# Variants of a minibinder against ubiquitin-related modifier 1

The target was ubiquitin-related modifier 1: MSTDSNTMFLKIEFGGGLELLFSNQRSHRITIPSTVPADNNTSVTTKDAASPATRPADVTYLLHHLRDHLLKEREELFMENGTVRPGILVLINDTDWELEGEGEYLLKDGDEIVLISTLHGG

The starting design was a 66-residue minibinder: DPEVERLGRERREAFHRLRAVIYGASLKDPRYWSAVARLEDEYLVVKRALIAEMRRAAERERARAQ

All structures and binding outcomes here are computed predictions, not measurements.

1. The L50F edit replaced a leucine on the binder's second helix that rested against target L99. The variant showed far poorer predicted binding than the starting design, which remained the working design. It could not be placed reliably on the target, so there were no new contacts to read. Both side chains are hydrophobic, which suggests that the larger, rigid ring did not fit the space the leucine had occupied.

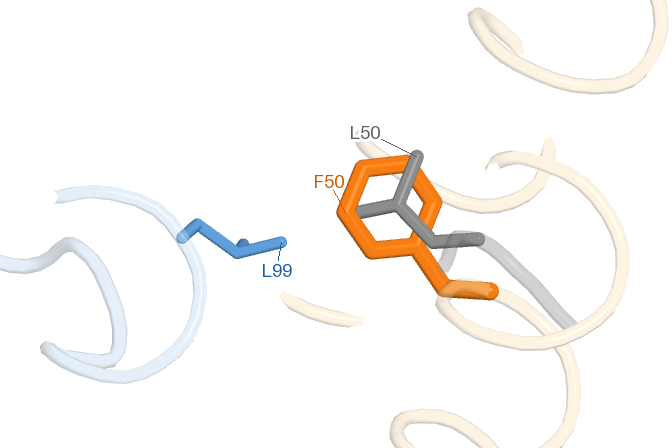
The L50F edit beside target L99, with the old side chain in gray, the new one in orange and the target residue in blue. The close-ups each come from a single predicted structure, whose polar contacts are dashed; only those that persist from model to model count as bonds in the text.

2. V36N, also on the second helix, changed a valine that had no consistent contact with the target. This variant was predicted to be a worse binder than the working design and was set aside. Its position on the target was uncertain, and the contacts did not explain the loss. Asparagine is polar and a poor helix former, so it may have unsettled the binder's own structure.

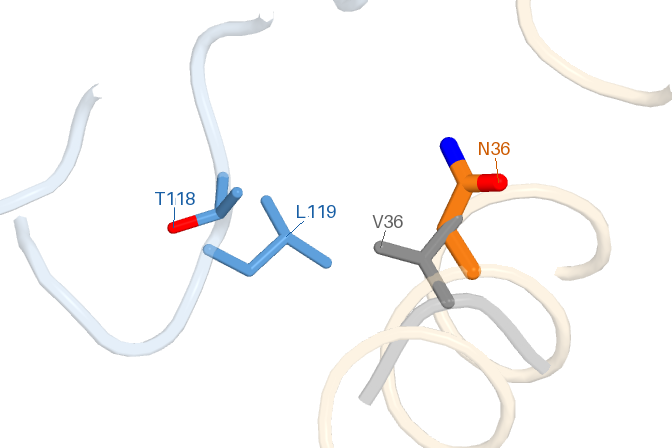
The V36N edit, with target T118 and L119.

3. R12S shortened an arginine on the first helix that only grazed target N93, D94 and T95. With this edit, engagement with the target was expected to be preserved, and the working design kept R12. The serine formed a hydrogen bond to target D94. The long, charged side chain had probably contributed little, or no more than a small hydroxyl could replace.

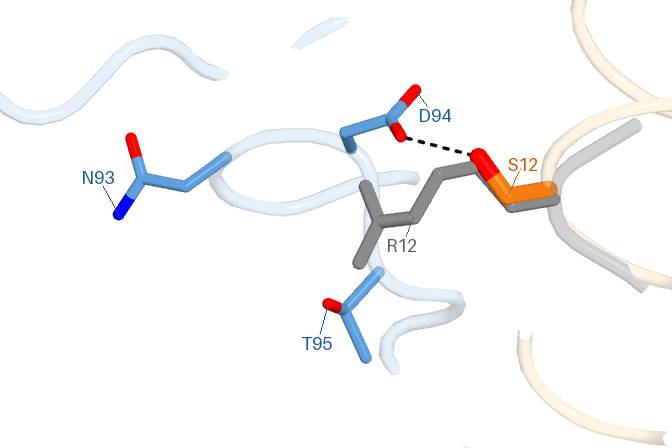
The R12S edit, with target N93, D94 and T95.

4. L50R put an arginine in place of the leucine that lay against target L99. Introducing it gave a steep decline in predicted binding, and the leucine stayed. No dependable arrangement of the complex emerged. Arginine and phenylalanine differ greatly in chemistry but are both larger than leucine, so limited room could account for both results, with a charge beside a hydrophobic side chain as a possible added cost here.

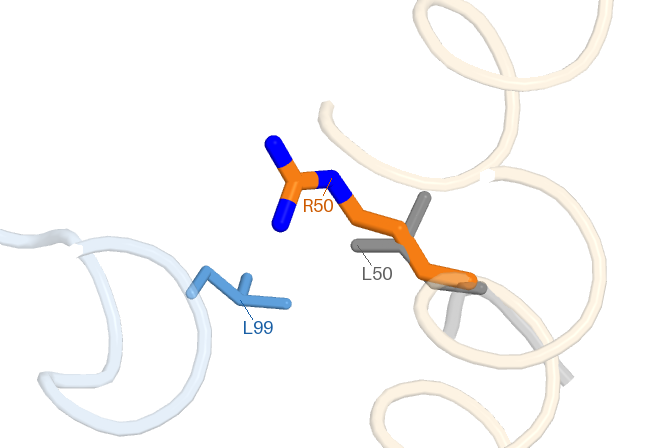
The L50R edit beside target L99, with the variant superimposed on the earlier design's pose.

5. E40F replaced a second-helix glutamate that leaned on target T118 and hydrogen-bonded to it. The variant showed better predicted binding and became the working design. The ring gave up the hydrogen bond but lay across target L89, I116, S117 and T118. Elsewhere, binder W33 settled against target G16 and G17, and binder Y43 reached target L91. This partly hydrophobic patch is plausibly a poor place for a carboxylate, which is costly to strip of water, although this variant alone could not separate adding the ring from removing the charge.

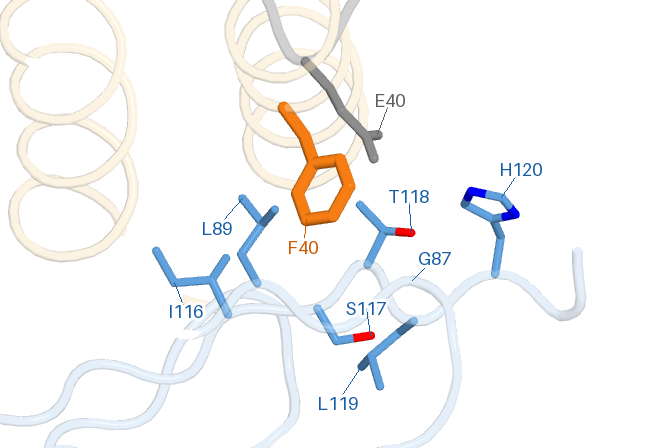
The E40F edit, with target residues including L89, I116, S117 and T118.

6. R11Y changed a first-helix arginine that hydrogen-bonded to the backbone of target D94 and lay along T95. The variant was predicted to be a much worse binder than the working design and was dropped. Its placement on the target was too uncertain to interpret. A stiff aromatic ring probably could not reproduce the way a flexible arginine reaches a backbone carbonyl.

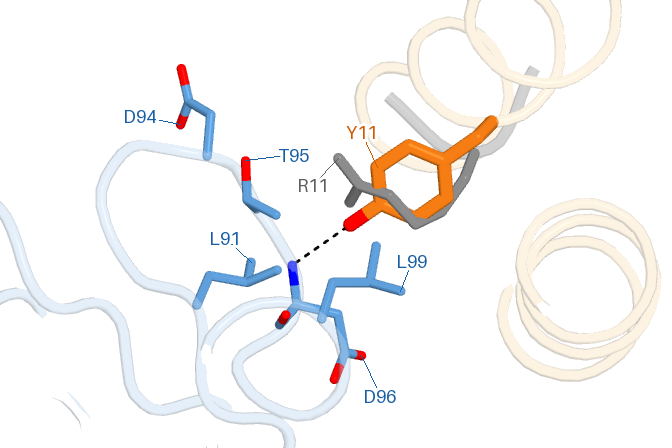
The R11Y edit, with target L91, D94, T95, D96 and L99.

7. I22Y enlarged a first-helix isoleucine that sat against target G15 and I116. With tyrosine there, engagement was expected to be severely impaired, so I22 was retained. The tyrosine touched the same two residues and made a backbone hydrogen bond to target R26, but binder Y23 lost its packing against target E13, and binder Y43 parted from target L91. The larger ring may have disturbed the fit around it, though these modest contact changes did not fully explain so large a loss.

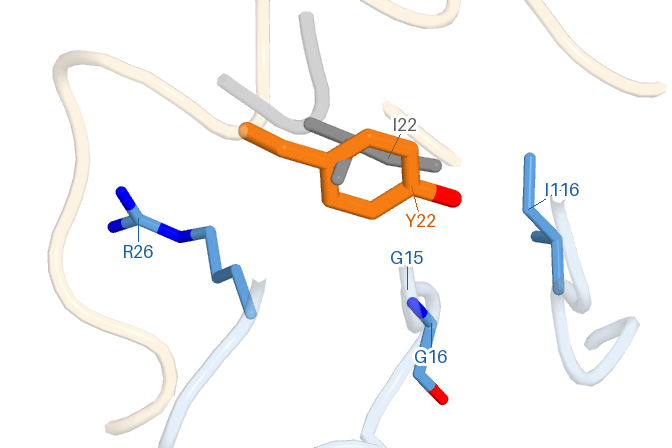
The I22Y edit, with target G15, G16, R26 and I116.

8. R19Y removed a first-helix arginine that formed salt bridges with target E13, D94 and E112. The edit produced no real shift in predicted binding and was not carried forward. The tyrosine lay against target E13 and hydrogen-bonded to both E13 and R26, and the binder moved on the target. Binder F15 traded target D94 and V114 for L89 and I116, binder L18 left target I116, and binder Y23 gained a hydrogen bond to the backbone of target F14. The new arrangement apparently made up for the lost salt bridges, so the even result need not mean that the arginine was idle.

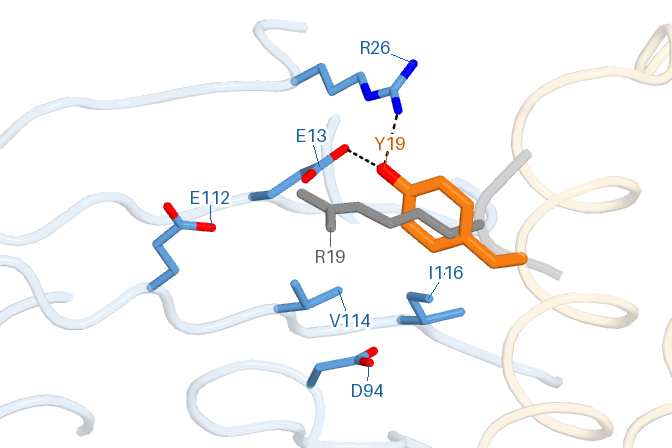
The R19Y edit, with target residues including E13, R26, D94 and E112.

9. R11M exchanged the arginine that met the target's D94 backbone and T95 for a long, uncharged side chain. The variant showed far poorer predicted binding, and the arginine stayed. The methionine lay against target L99 instead. Binder Y43 and L50 gained packing against target D96 and L99, respectively, but along the first helix F15 lost target V114, H16 lost its hydrogen bond to target D94, and L18 lost target I116. Methionine cannot donate the arginine's hydrogen bond, and its new hydrophobic contact may have drawn that helix out of position.

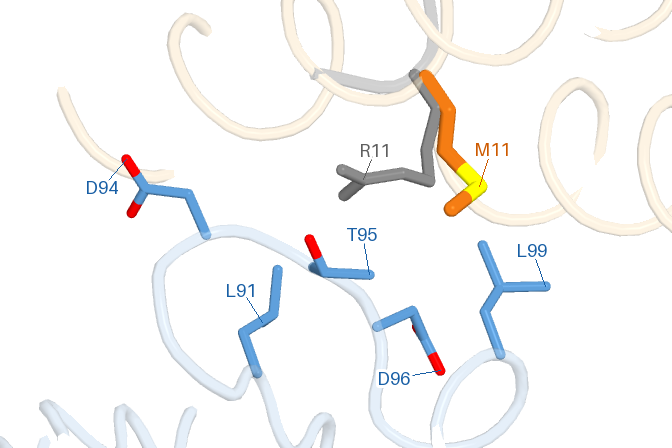
The R11M edit, with target residues including D94, T95 and L99.

10. W33T trimmed a second-helix tryptophan that covered target G16, G17 and L119. The variant was predicted to be about as good a binder as the working design, which kept W33. The threonine made no lasting contact with the target, while binder Y43 gained packing against target D96. Despite its broad surface, the indole ring seemed to add little by lying over these loops.

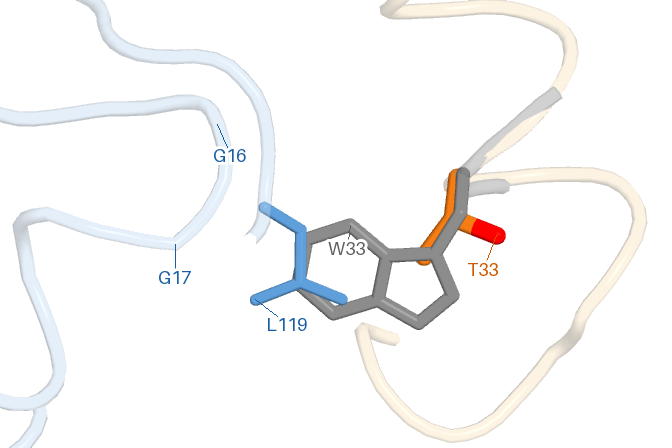
The W33T edit, with target G16, G17 and L119.

11. F40S put a small polar residue in place of the ring that spanned target L89, I116, S117 and T118. Engagement was expected to be preserved, and F40 remained in the working design. The serine touched only target T118, and binder A37 picked up a contact with target L119. Since serine did about as well as phenylalanine, the earlier gain from E40F probably owed more to removing the glutamate than to the ring's packing.

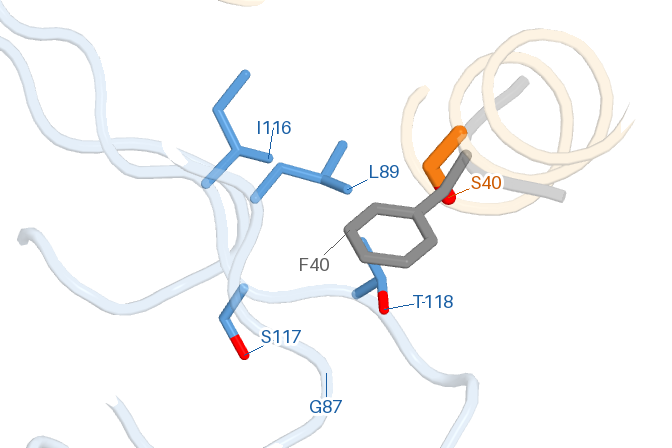
The F40S edit, with target G87, L89, I116, S117 and T118.

12. Y43L replaced a second-helix tyrosine that rested on target L89 and L91 and hydrogen-bonded to D96. Introducing it brought a sharp decline in predicted binding, so the tyrosine was kept. The variant had no well-defined position on the target. Tyrosine likely suits this site because it offers both a ring for the leucines and a hydroxyl for the aspartate, whereas leucine has less reach and no polar tip.

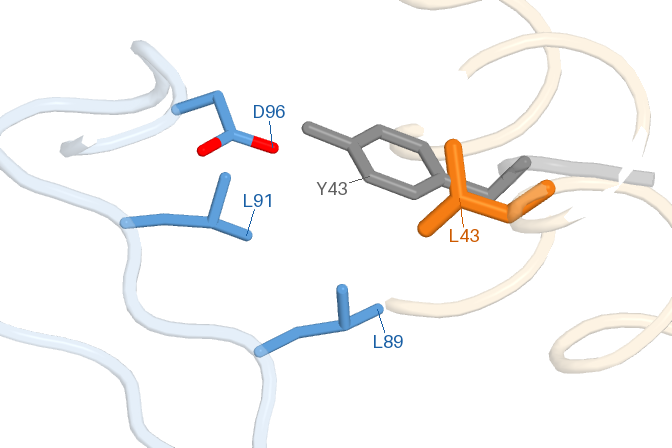
The Y43L edit, with target L89, L91 and D96.

13. I51L swapped a second-helix isoleucine, in contact with target E98, for its isomer. The variant showed essentially unchanged predicted binding and was not adopted. The leucine only brushed target E98 and L99, and binder W33 lost touch with target L119. The exact branching of this side chain appeared to matter little.

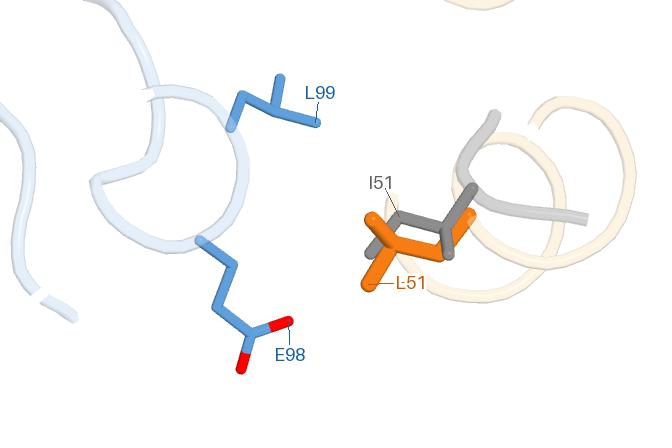
The I51L edit, with target E98 and L99.

14. R11N placed a short amide where arginine had reached the target's D94 backbone and T95. The variant was predicted to be a worse binder than the working design and was set aside. The asparagine found no stable partner on the target, although binder W33 gained a contact with target H120, as did binder Y43 with target D96. Asparagine can donate hydrogen bonds, but it was probably too short to deliver one here.

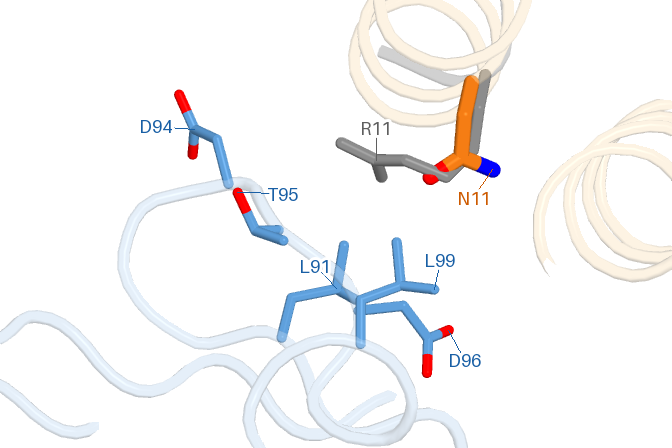
The R11N edit, with target residues including D94, T95 and D96.

15. W33P substituted proline for the tryptophan lying over target G16, G17 and L119. The binder's engagement was expected to hold about steady, and the working design was left as it was. The proline just skimmed target H120, and binder Y43 lost its contact with target L91. As with threonine, the tryptophan looked dispensable. Proline usually disrupts helices, but this position lies near the start of the second helix, where it is more easily accommodated.

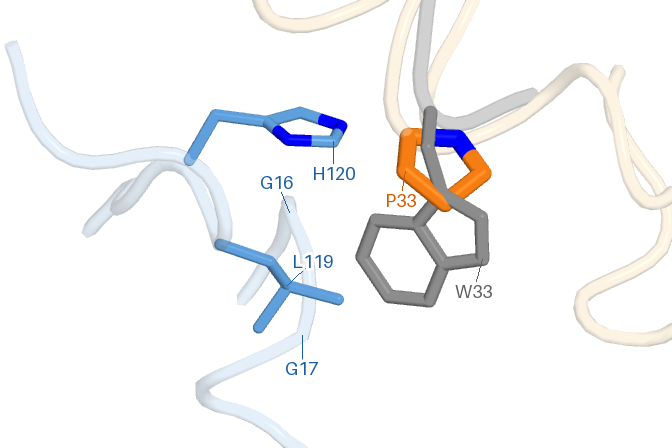
The W33P edit, with target G16, G17, L119 and H120.

16. R11A cut the arginine that contacted target D94 and T95 back to a methyl group. The result was a decline in predicted binding, and R11 again stayed. The alanine had no persistent contact with the target, and binder Y43 came away from target L91. Every replacement at this position fared worse, which points to the arginine's hydrogen bond to the target backbone. Alanine and asparagine cost less than methionine and tyrosine, perhaps because they simply left a gap, while the bulkier pair also disturbed the fit.

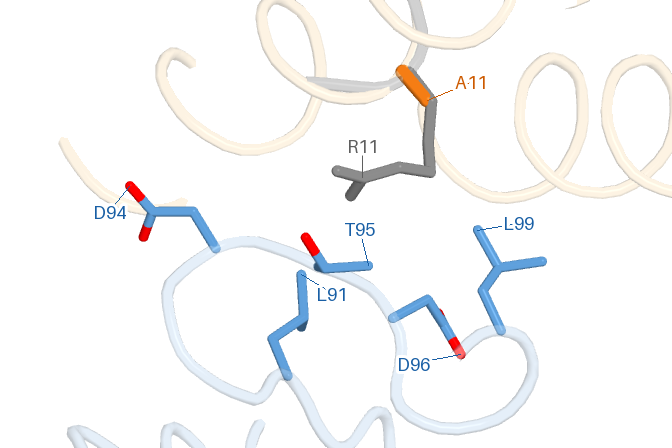
The R11A edit, with target residues including L91, D94 and T95.

17. Y23Q replaced a first-helix tyrosine that both pressed against target E13 and hydrogen-bonded to it. The variant showed far better predicted binding and became the working design. The glutamine kept the hydrogen bond to target E13 without the packing, and binder Y43 lost its contact with target L91. A slimmer, flexible donor may satisfy the carboxylate while leaving it better exposed to water, but the contacts alone did not account for the size of the gain.

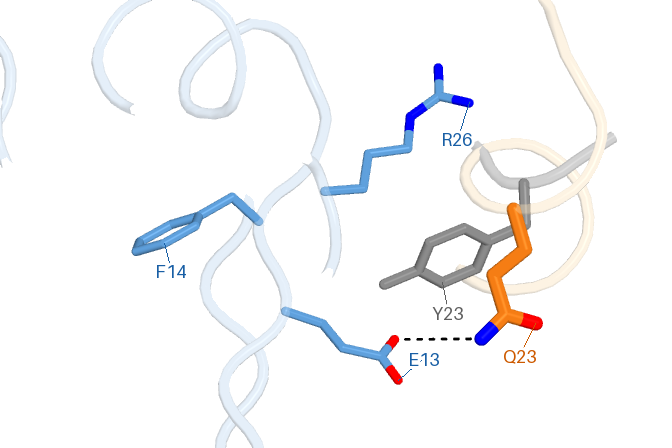
The Y23Q edit, with target E13, F14 and R26.

The best design overall carried E40F and Y23Q, had a confidently modelled interface, and was predicted to bind far better than the starting design. Its sequence was: DPEVERLGRERREAFHRLRAVIQGASLKDPRYWSAVARLFDEYLVVKRALIAEMRRAAERERARAQ

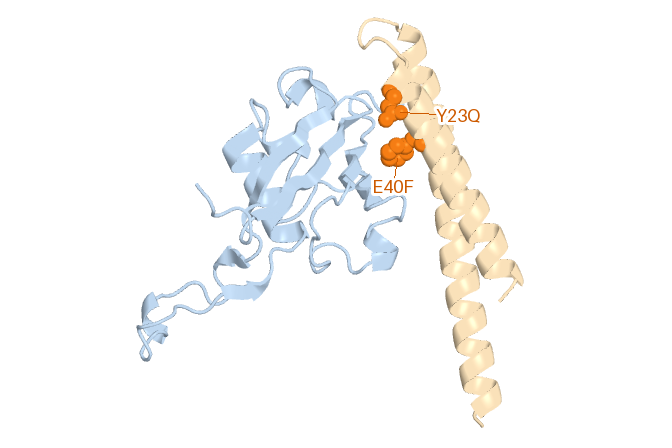
The whole final complex, with the target in pale blue, the binder in pale orange and the side chains changed by E40F and Y23Q as orange spheres.

Against this target, the predictions favor a binder that covers the hydrophobic strand residues L89, L91, V114 and I116 and offers hydrogen-bond donors to the acidic residues around them. On the binder, they favor arginine at 11 to reach the backbone of target D94, tyrosine at 43 to span target L89 and D96, and glutamine over tyrosine at 23, facing target E13. Position 40 did better uncharged, as phenylalanine or serine, than as glutamate. Moderately sized aliphatic residues were preferred at 22 and 50, and valine over asparagine at 36, even though neither V36 nor L50 was among the final contacts.

Binder positions 12, 19, 33 and 51 tolerated the substitutions tried. Other contacts in the final model, including binder F15 on target L91 and V114, binder H16 with target D94, and binder K47 with target D96 and E98, were never tested by an edit. The predictions argue against replacing R11, exchanging Y43 for leucine, adding bulk at 22 or 50, or placing a glutamate at 40.